# Side-chain swaps in a minibinder against an LprI-like protein

Target, a lysozyme inhibitor LprI-like N-terminal domain-containing protein from Herbaspirillum: MNLSLWRLAALLSLSTLSIAAHALDCDKTGAETQSDMDQCSTQALNKADAELNQTYIDYRNRLNKSQQNQIRDVQLAWIKYRDLSCKYASSSTTGGSAHGMALQSCLTQKTQERTKELKVLSSCPEGDVSCPR

Starting 81-residue minibinder: QKLEDFIETLNPKDREKAEKIYKQFKKFVKSMKKGNGGDIDDDDDKDAVEYMMARFKNLDESDKKKLKKLYKEELKELKKQ

The site lay on the target's helices, where Tyr56, Ile57, Leu76 and Ile79 offered nonpolar surface among acidic Asp49 and basic Arg60, Lys65 and Arg72. The binder faced it mainly with helices 2 and 3. All structures and changes in binding were computed, not measured. Swapped residues always belong to the binder.

## 1. Positions 35 and 55

Swapping Gly35 to Asn and Arg55 to Asn gave a predicted gain, and the variant became the current lead. In helix 2, Asn35 added hydrogen bonds to target Asn61, where glycine had no steady contact. In helix 3, position 55 traded a salt bridge with target Asp49 for a hydrogen bond to target Asn53, while binder Lys17 took up Asp49. Neither swap could be credited separately.

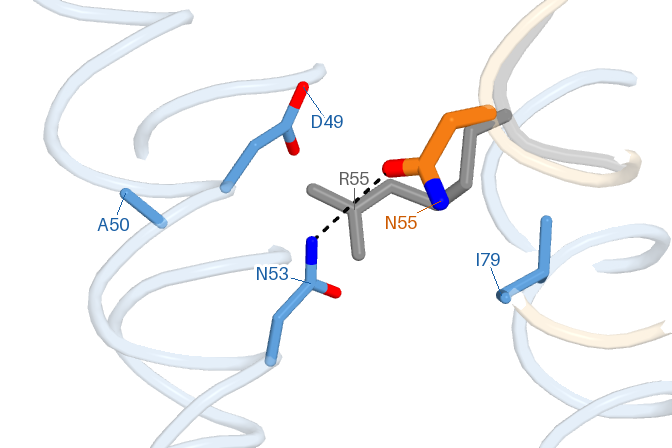
Arg55 to Asn near Asp49 and Asn53, with the old side chain gray, the new one orange and target residues blue. The close-ups each come from a single predicted structure, whose polar contacts are dashed; the text follows the consensus of the predictions, so the two can differ.

## 2. Position 51

Tyr51 to Asn ranked far worse and was dropped. From helix 3, the tyrosine had hydrogen-bonded to target Asn53 and lain against target Tyr56, Gln75 and Ile79. The variant could not be reliably placed, suggesting that a small amide could not replace the ring's broad packing surface.

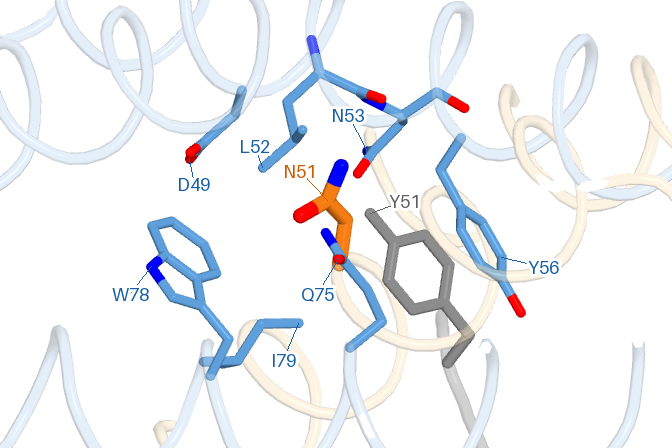
Tyr51 to Asn, overlaid on the lead's pose near target Asn53, Tyr56 and Ile79.

## 3. Position 17

With Lys17 to Arg, computed binding went up, and the swap was kept. This helix 2 position retained its salt bridge to target Asp49 and added a hydrogen bond to target Asn46. Arginine's guanidinium group, with several hydrogen-bond donors, probably served both partners better than lysine's single amine.

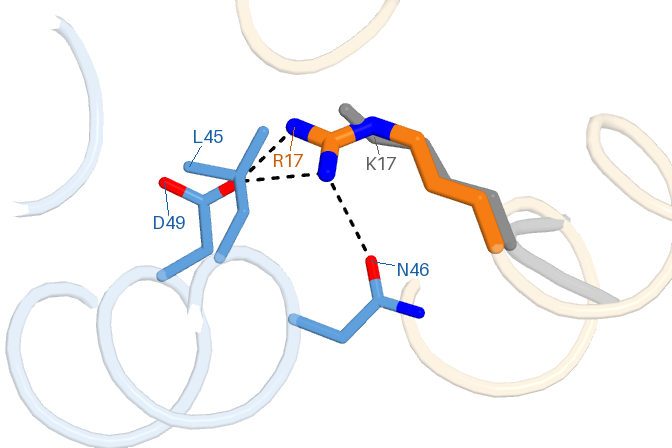
Lys17 to Arg beside target Leu45, Asn46 and Asp49.

## 4. Positions 16, 42 and 67

Glu16 to Met, Asp42 to Glu and Leu67 to Met left predicted binding essentially unchanged and were not retained. Glu16 had only grazed target Asn46, and none of the new side chains touched the target steadily.

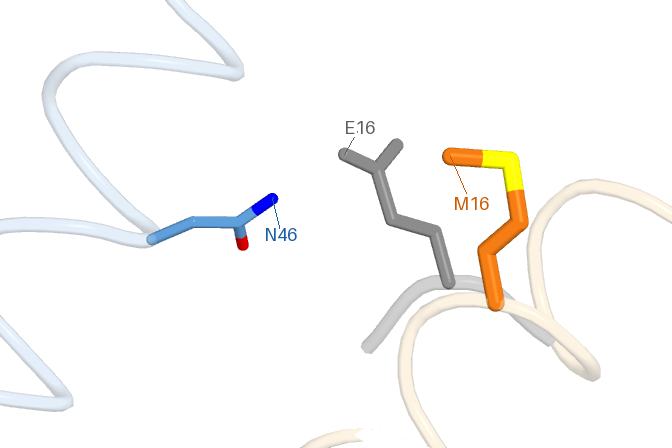
Glu16 to Met near target Asn46.

## 5. Position 28

Phe28 to Met brought a predicted loss, so the current lead stood. The phenyl ring in helix 2 had rested on target Tyr56, Ile57 and Arg60, whereas methionine reached only Ile57. Nonpolar character alone was apparently not enough to cover this patch.

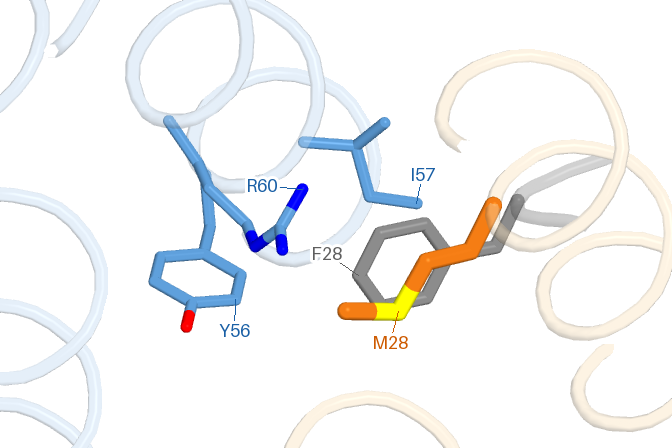
Phe28 to Met beside target Tyr56, Ile57 and Arg60.

## 6. Positions 28, 35 and 51

The combination of Phe28 to Tyr, Asn35 to Tyr and Tyr51 to Ser ranked far worse and was discarded. No dependable binding mode emerged. Losing the Tyr51 ring was a plausible cause, given variant 2, but the other swaps may have contributed.

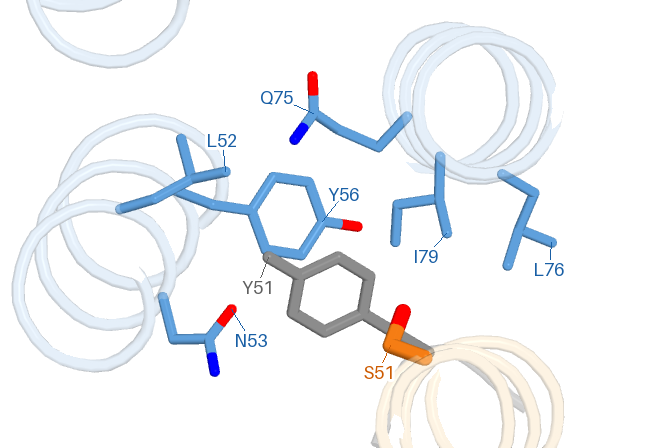
Tyr51 to Ser, overlaid on the lead's pose near target Asn53, Tyr56 and Gln75.

## 7. Positions 43, 47 and 57

Asp43 to Glu, Asp47 to Gln and Lys57 to Arg were together predicted to be severely damaging, and were rejected. The binder's placement became uncertain. Asp47, in helix 3, had hydrogen-bonded to target Tyr56 and formed a salt bridge with target Arg60, a charge pairing that neutral glutamine cannot make. That loss may have mattered, though it was not isolated.

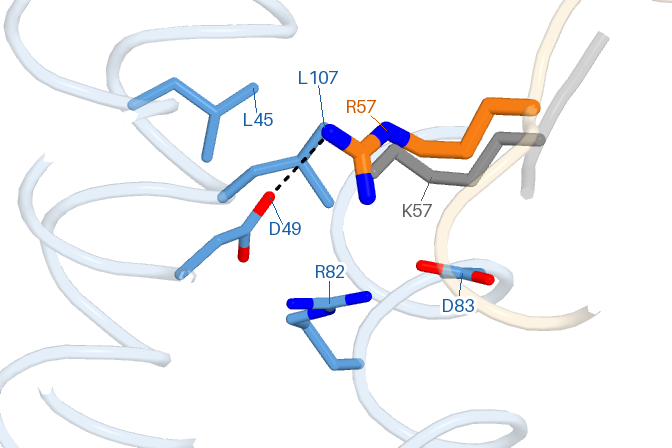
Lys57 to Arg near target Asp49, Arg82 and Leu107.

## 8. Positions 28 and 30

Predicted binding was reduced by Phe28 to Met with Lys30 to Arg, and neither was kept. Methionine again held only target Ile57, and neither residue at position 30 engaged the target. As in variant 5, the missing ring was the likely cause.

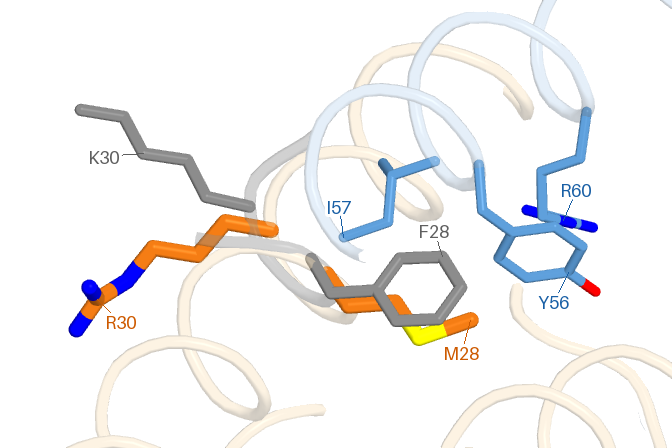
Phe28 to Met and Lys30 to Arg, with target Tyr56, Ile57 and Arg60.

## 9. Positions 16, 20 and 57

Glu16 to Met, Lys20 to Ser and Lys57 to Ser ranked better, giving a new lead. Met16 now lay against target Gln39, Thr42 and Gln43, its backbone hydrogen-bonding to target Asn46. Ser20 met Asn46 more closely than lysine had, and binder Arg17 settled onto target Thr42 and Leu45. In the loop, Ser57 gave up a salt bridge to target Asp49 but removed a positive charge near target Arg82.

Because Met16 had made no steady contact in variant 4, the serines may have let this end of helix 2 seat more closely.

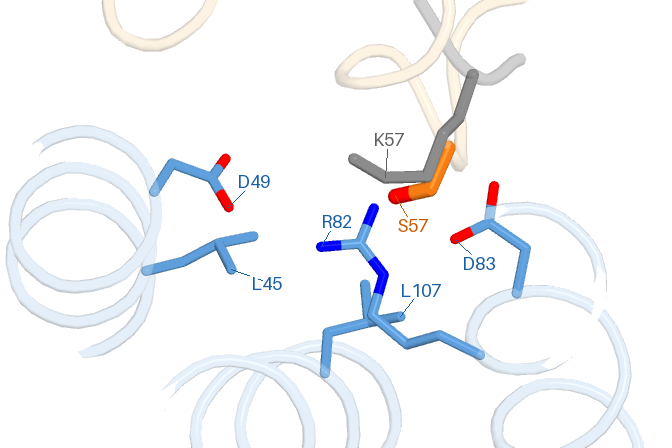
Lys57 to Ser near target Asp49, Arg82 and Asp83.

## 10. Position 50

Glu50 to Asp was predicted to be tolerated, without displacing the current lead. Either acid merely brushed target Leu76 from helix 3, so shortening the side chain probably had little to disturb.

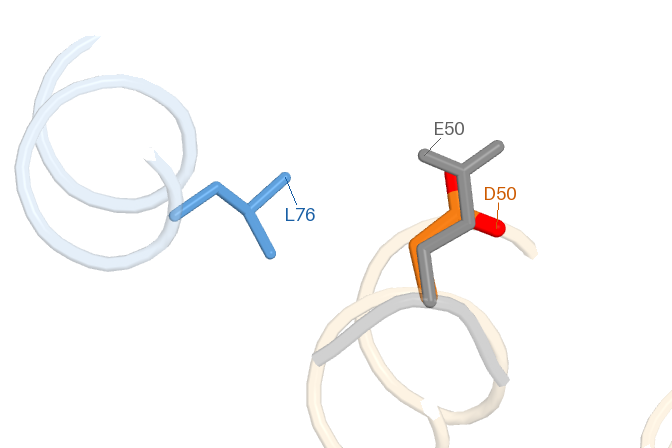
Glu50 to Asp beside target Leu76.

## 11. Positions 16 and 17

Computed binding went down with Met16 to Lys and Arg17 to Lys, and both were dropped. The lysines made only glancing contact with target Asn46, and the packing around target Thr42 and the salt bridge to target Asp49 disappeared. Positive charge alone seemed insufficient here, consistent with variant 3.

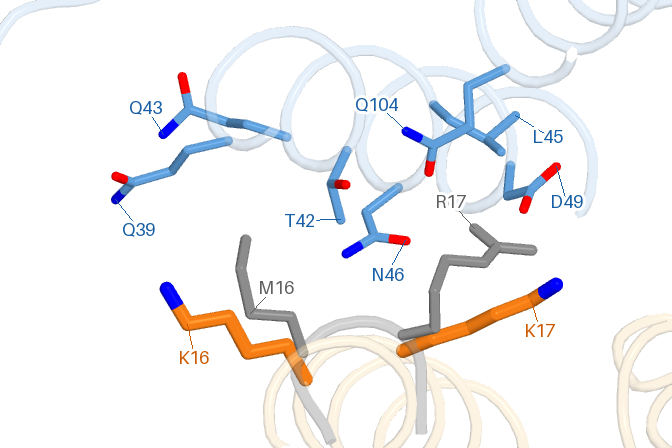
Met16 to Lys and Arg17 to Lys near target Thr42, Asn46 and Asp49.

## 12. Position 43

Asp43 to Glu ranked about level with the current lead and was not adopted. The longer acid in helix 3 exchanged contacts with target Asn69 for a salt bridge to target Arg72, apparently an even trade. This tolerance pointed toward the other swaps in variant 7 as the source of its loss, although the lead had since changed.

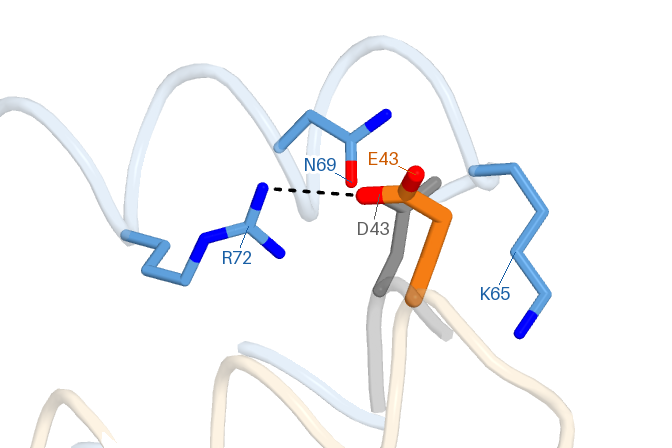
Asp43 to Glu among target Lys65, Asn69 and Arg72.

## 13. Positions 32, 54 and 55

Met32 to Tyr, Ala54 to Leu and Asn55 to Asp produced a predicted loss and were set aside. The bulkier Tyr32 and Leu54 kept their respective target partners, Arg60 and Ile79, but the binder shifted and its Asp43 lost hold of target Asn69 and Arg72. Asp55 ended up loosely near target Asp83. Added bulk or repulsion from target Asp49 could have driven the movement.

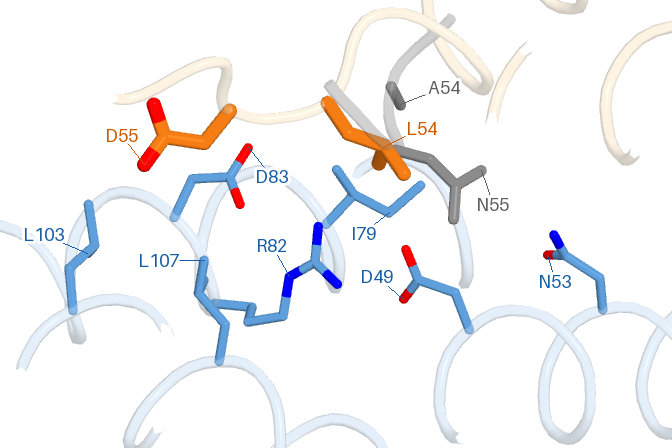
Ala54 to Leu and Asn55 to Asp near target Asp49, Ile79 and Asp83.

## 14. Positions 4 and 28

The variant carrying Glu4 to Arg and Phe28 to Lys ranked worse and was abandoned. Position 4, in helix 1, stayed clear of the target. Lys28 touched only target Ile57, as methionine had, and probably suited this largely nonpolar patch beside target Arg60 poorly.

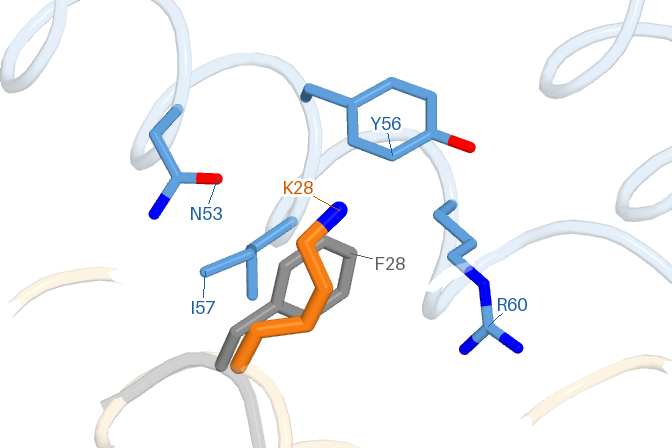
Phe28 to Lys beside target Tyr56, Ile57 and Arg60.

## 15. Position 55

Asn55 to His improved predicted binding and was carried forward. By this stage the asparagine only skimmed the target. Histidine packed against target Asp49 and Ile79 and hydrogen-bonded to target Asn53, although binder Tyr51 lost contact with Ile79. A ring that can both pack and hydrogen-bond appeared to suit this mixed surface.

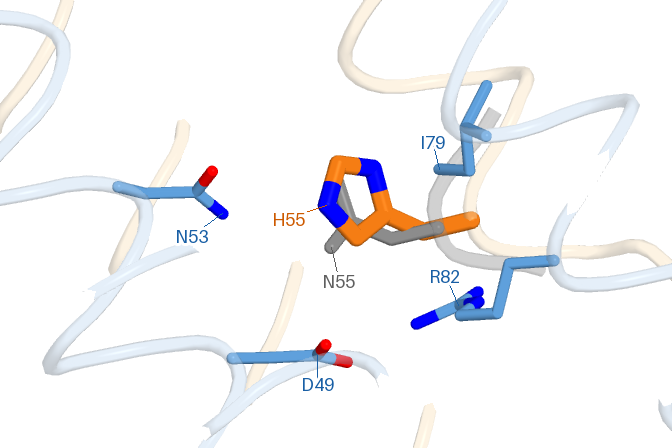
Asn55 to His among target Asp49, Asn53 and Ile79.

## 16. Positions 17, 28 and 54

A large predicted loss followed Arg17 to Leu, Phe28 to Arg and Ala54 to Val, and the current lead was retained. No reliable complex was obtained. Leucine could not reproduce arginine's bonds to target Asn46 and Asp49, and the phenyl ring over target Tyr56 was gone, so several losses may have compounded.

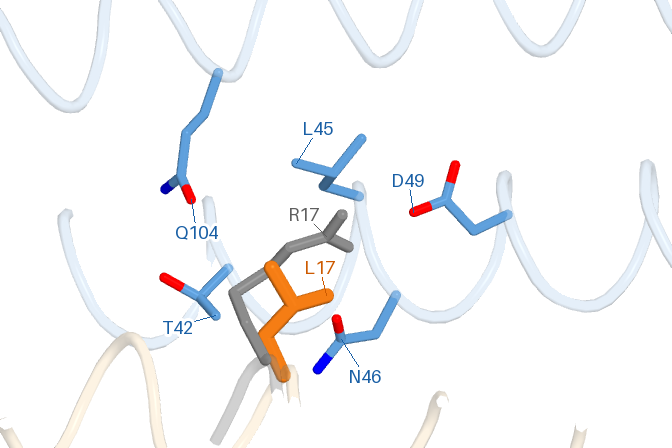
Arg17 to Leu, overlaid on the lead's pose near target Leu45, Asn46 and Asp49.

## 17. Positions 17, 28 and 31

Arg17 to Tyr, Phe28 to His and Ser31 to Asn sharply reduced predicted binding and were rejected. Tyr17 hydrogen-bonded to target Asp49 but lacked the salt bridge and the bond to target Asn46. His28 lost target Tyr56, and Asn31 lost serine's hydrogen bond to target Asn61. Helix 2 thus shed contacts along its length, with no single swap clearly responsible.

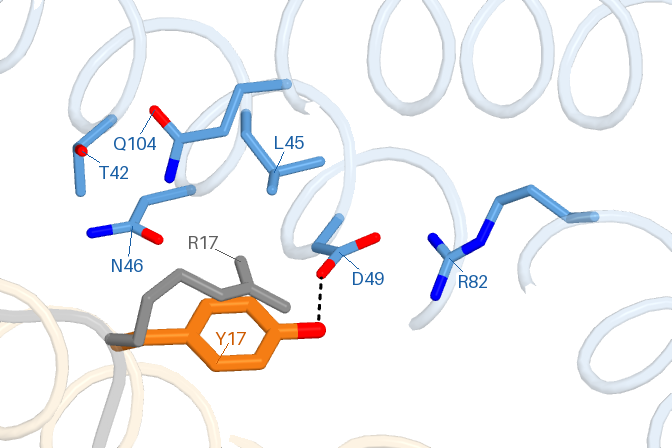
Arg17 to Tyr near target Leu45, Asn46 and Asp49.

## 18. Positions 17 and 31

Arg17 to Gln with Ser31 to Glu ranked worse and was not kept. Shorter, uncharged Gln17 only grazed target Leu45, Asn46 and Asp49. Glu31 still touched target Ile57 but made no hydrogen bond to target Asn61. Either loss could have contributed.

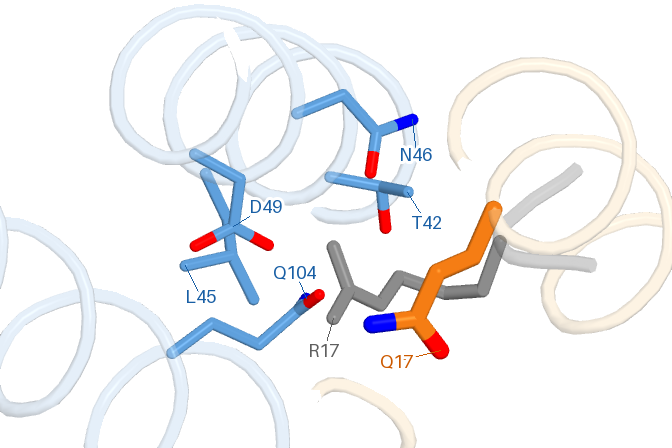
Arg17 to Gln near target Leu45, Asn46 and Asp49.

## What the predictions favored

Variant 15 was the best design, ranking far better than the start, with a confidently modelled interface. It carried Met16, Arg17, Ser20, Asn35, His55 and Ser57.

Final sequence: QKLEDFIETLNPKDRMRAESIYKQFKKFVKSMKKNNGGDIDDDDDKDAVEYMMAHFSNLDESDKKKLKKLYKEELKELKKQ

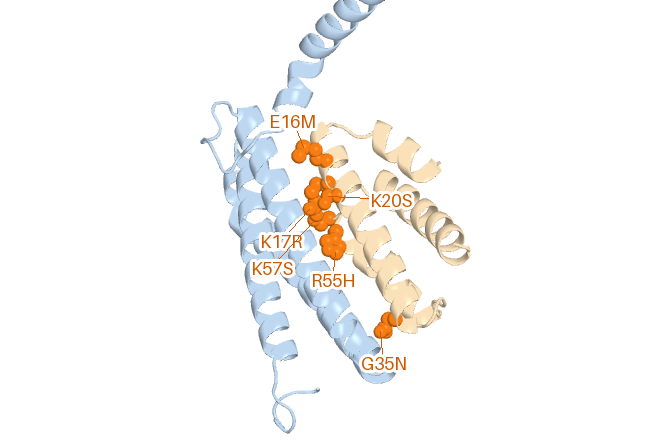
The final complex, with the target pale blue, the binder pale orange and side chains that differ from the start as orange spheres.

The predictions favored an aromatic center, with binder Phe28 on target Tyr56 and Ile57, and binder Tyr51 across target Asn53, Tyr56, Gln75 and Leu76. Single swaps also supported arginine at binder position 17, spanning target Asn46 and Asp49, and histidine at 55, joining target Asp49, Asn53 and Ile79.

Other preferences rested on grouped swaps or modelled contacts. Met16 and a small Ser20 fitted the target's Gln39 to Asn46 stretch, Ser31 and Asn35 gave target Asn61 compact polar partners, and uncharged Ser57 sat near target Arg82. Binder Asp41, Asp44 and Asp47 complemented the basic patch of target Arg60, Lys65 and Arg72, while either acid served at binder position 43.

The predictions argued against small residues at binder position 51 and against replacing Phe28 or Arg17. More tentatively, they disfavored neutralizing Asp47, replacing Ser31, enlarging Ala54 or placing an acid at 55.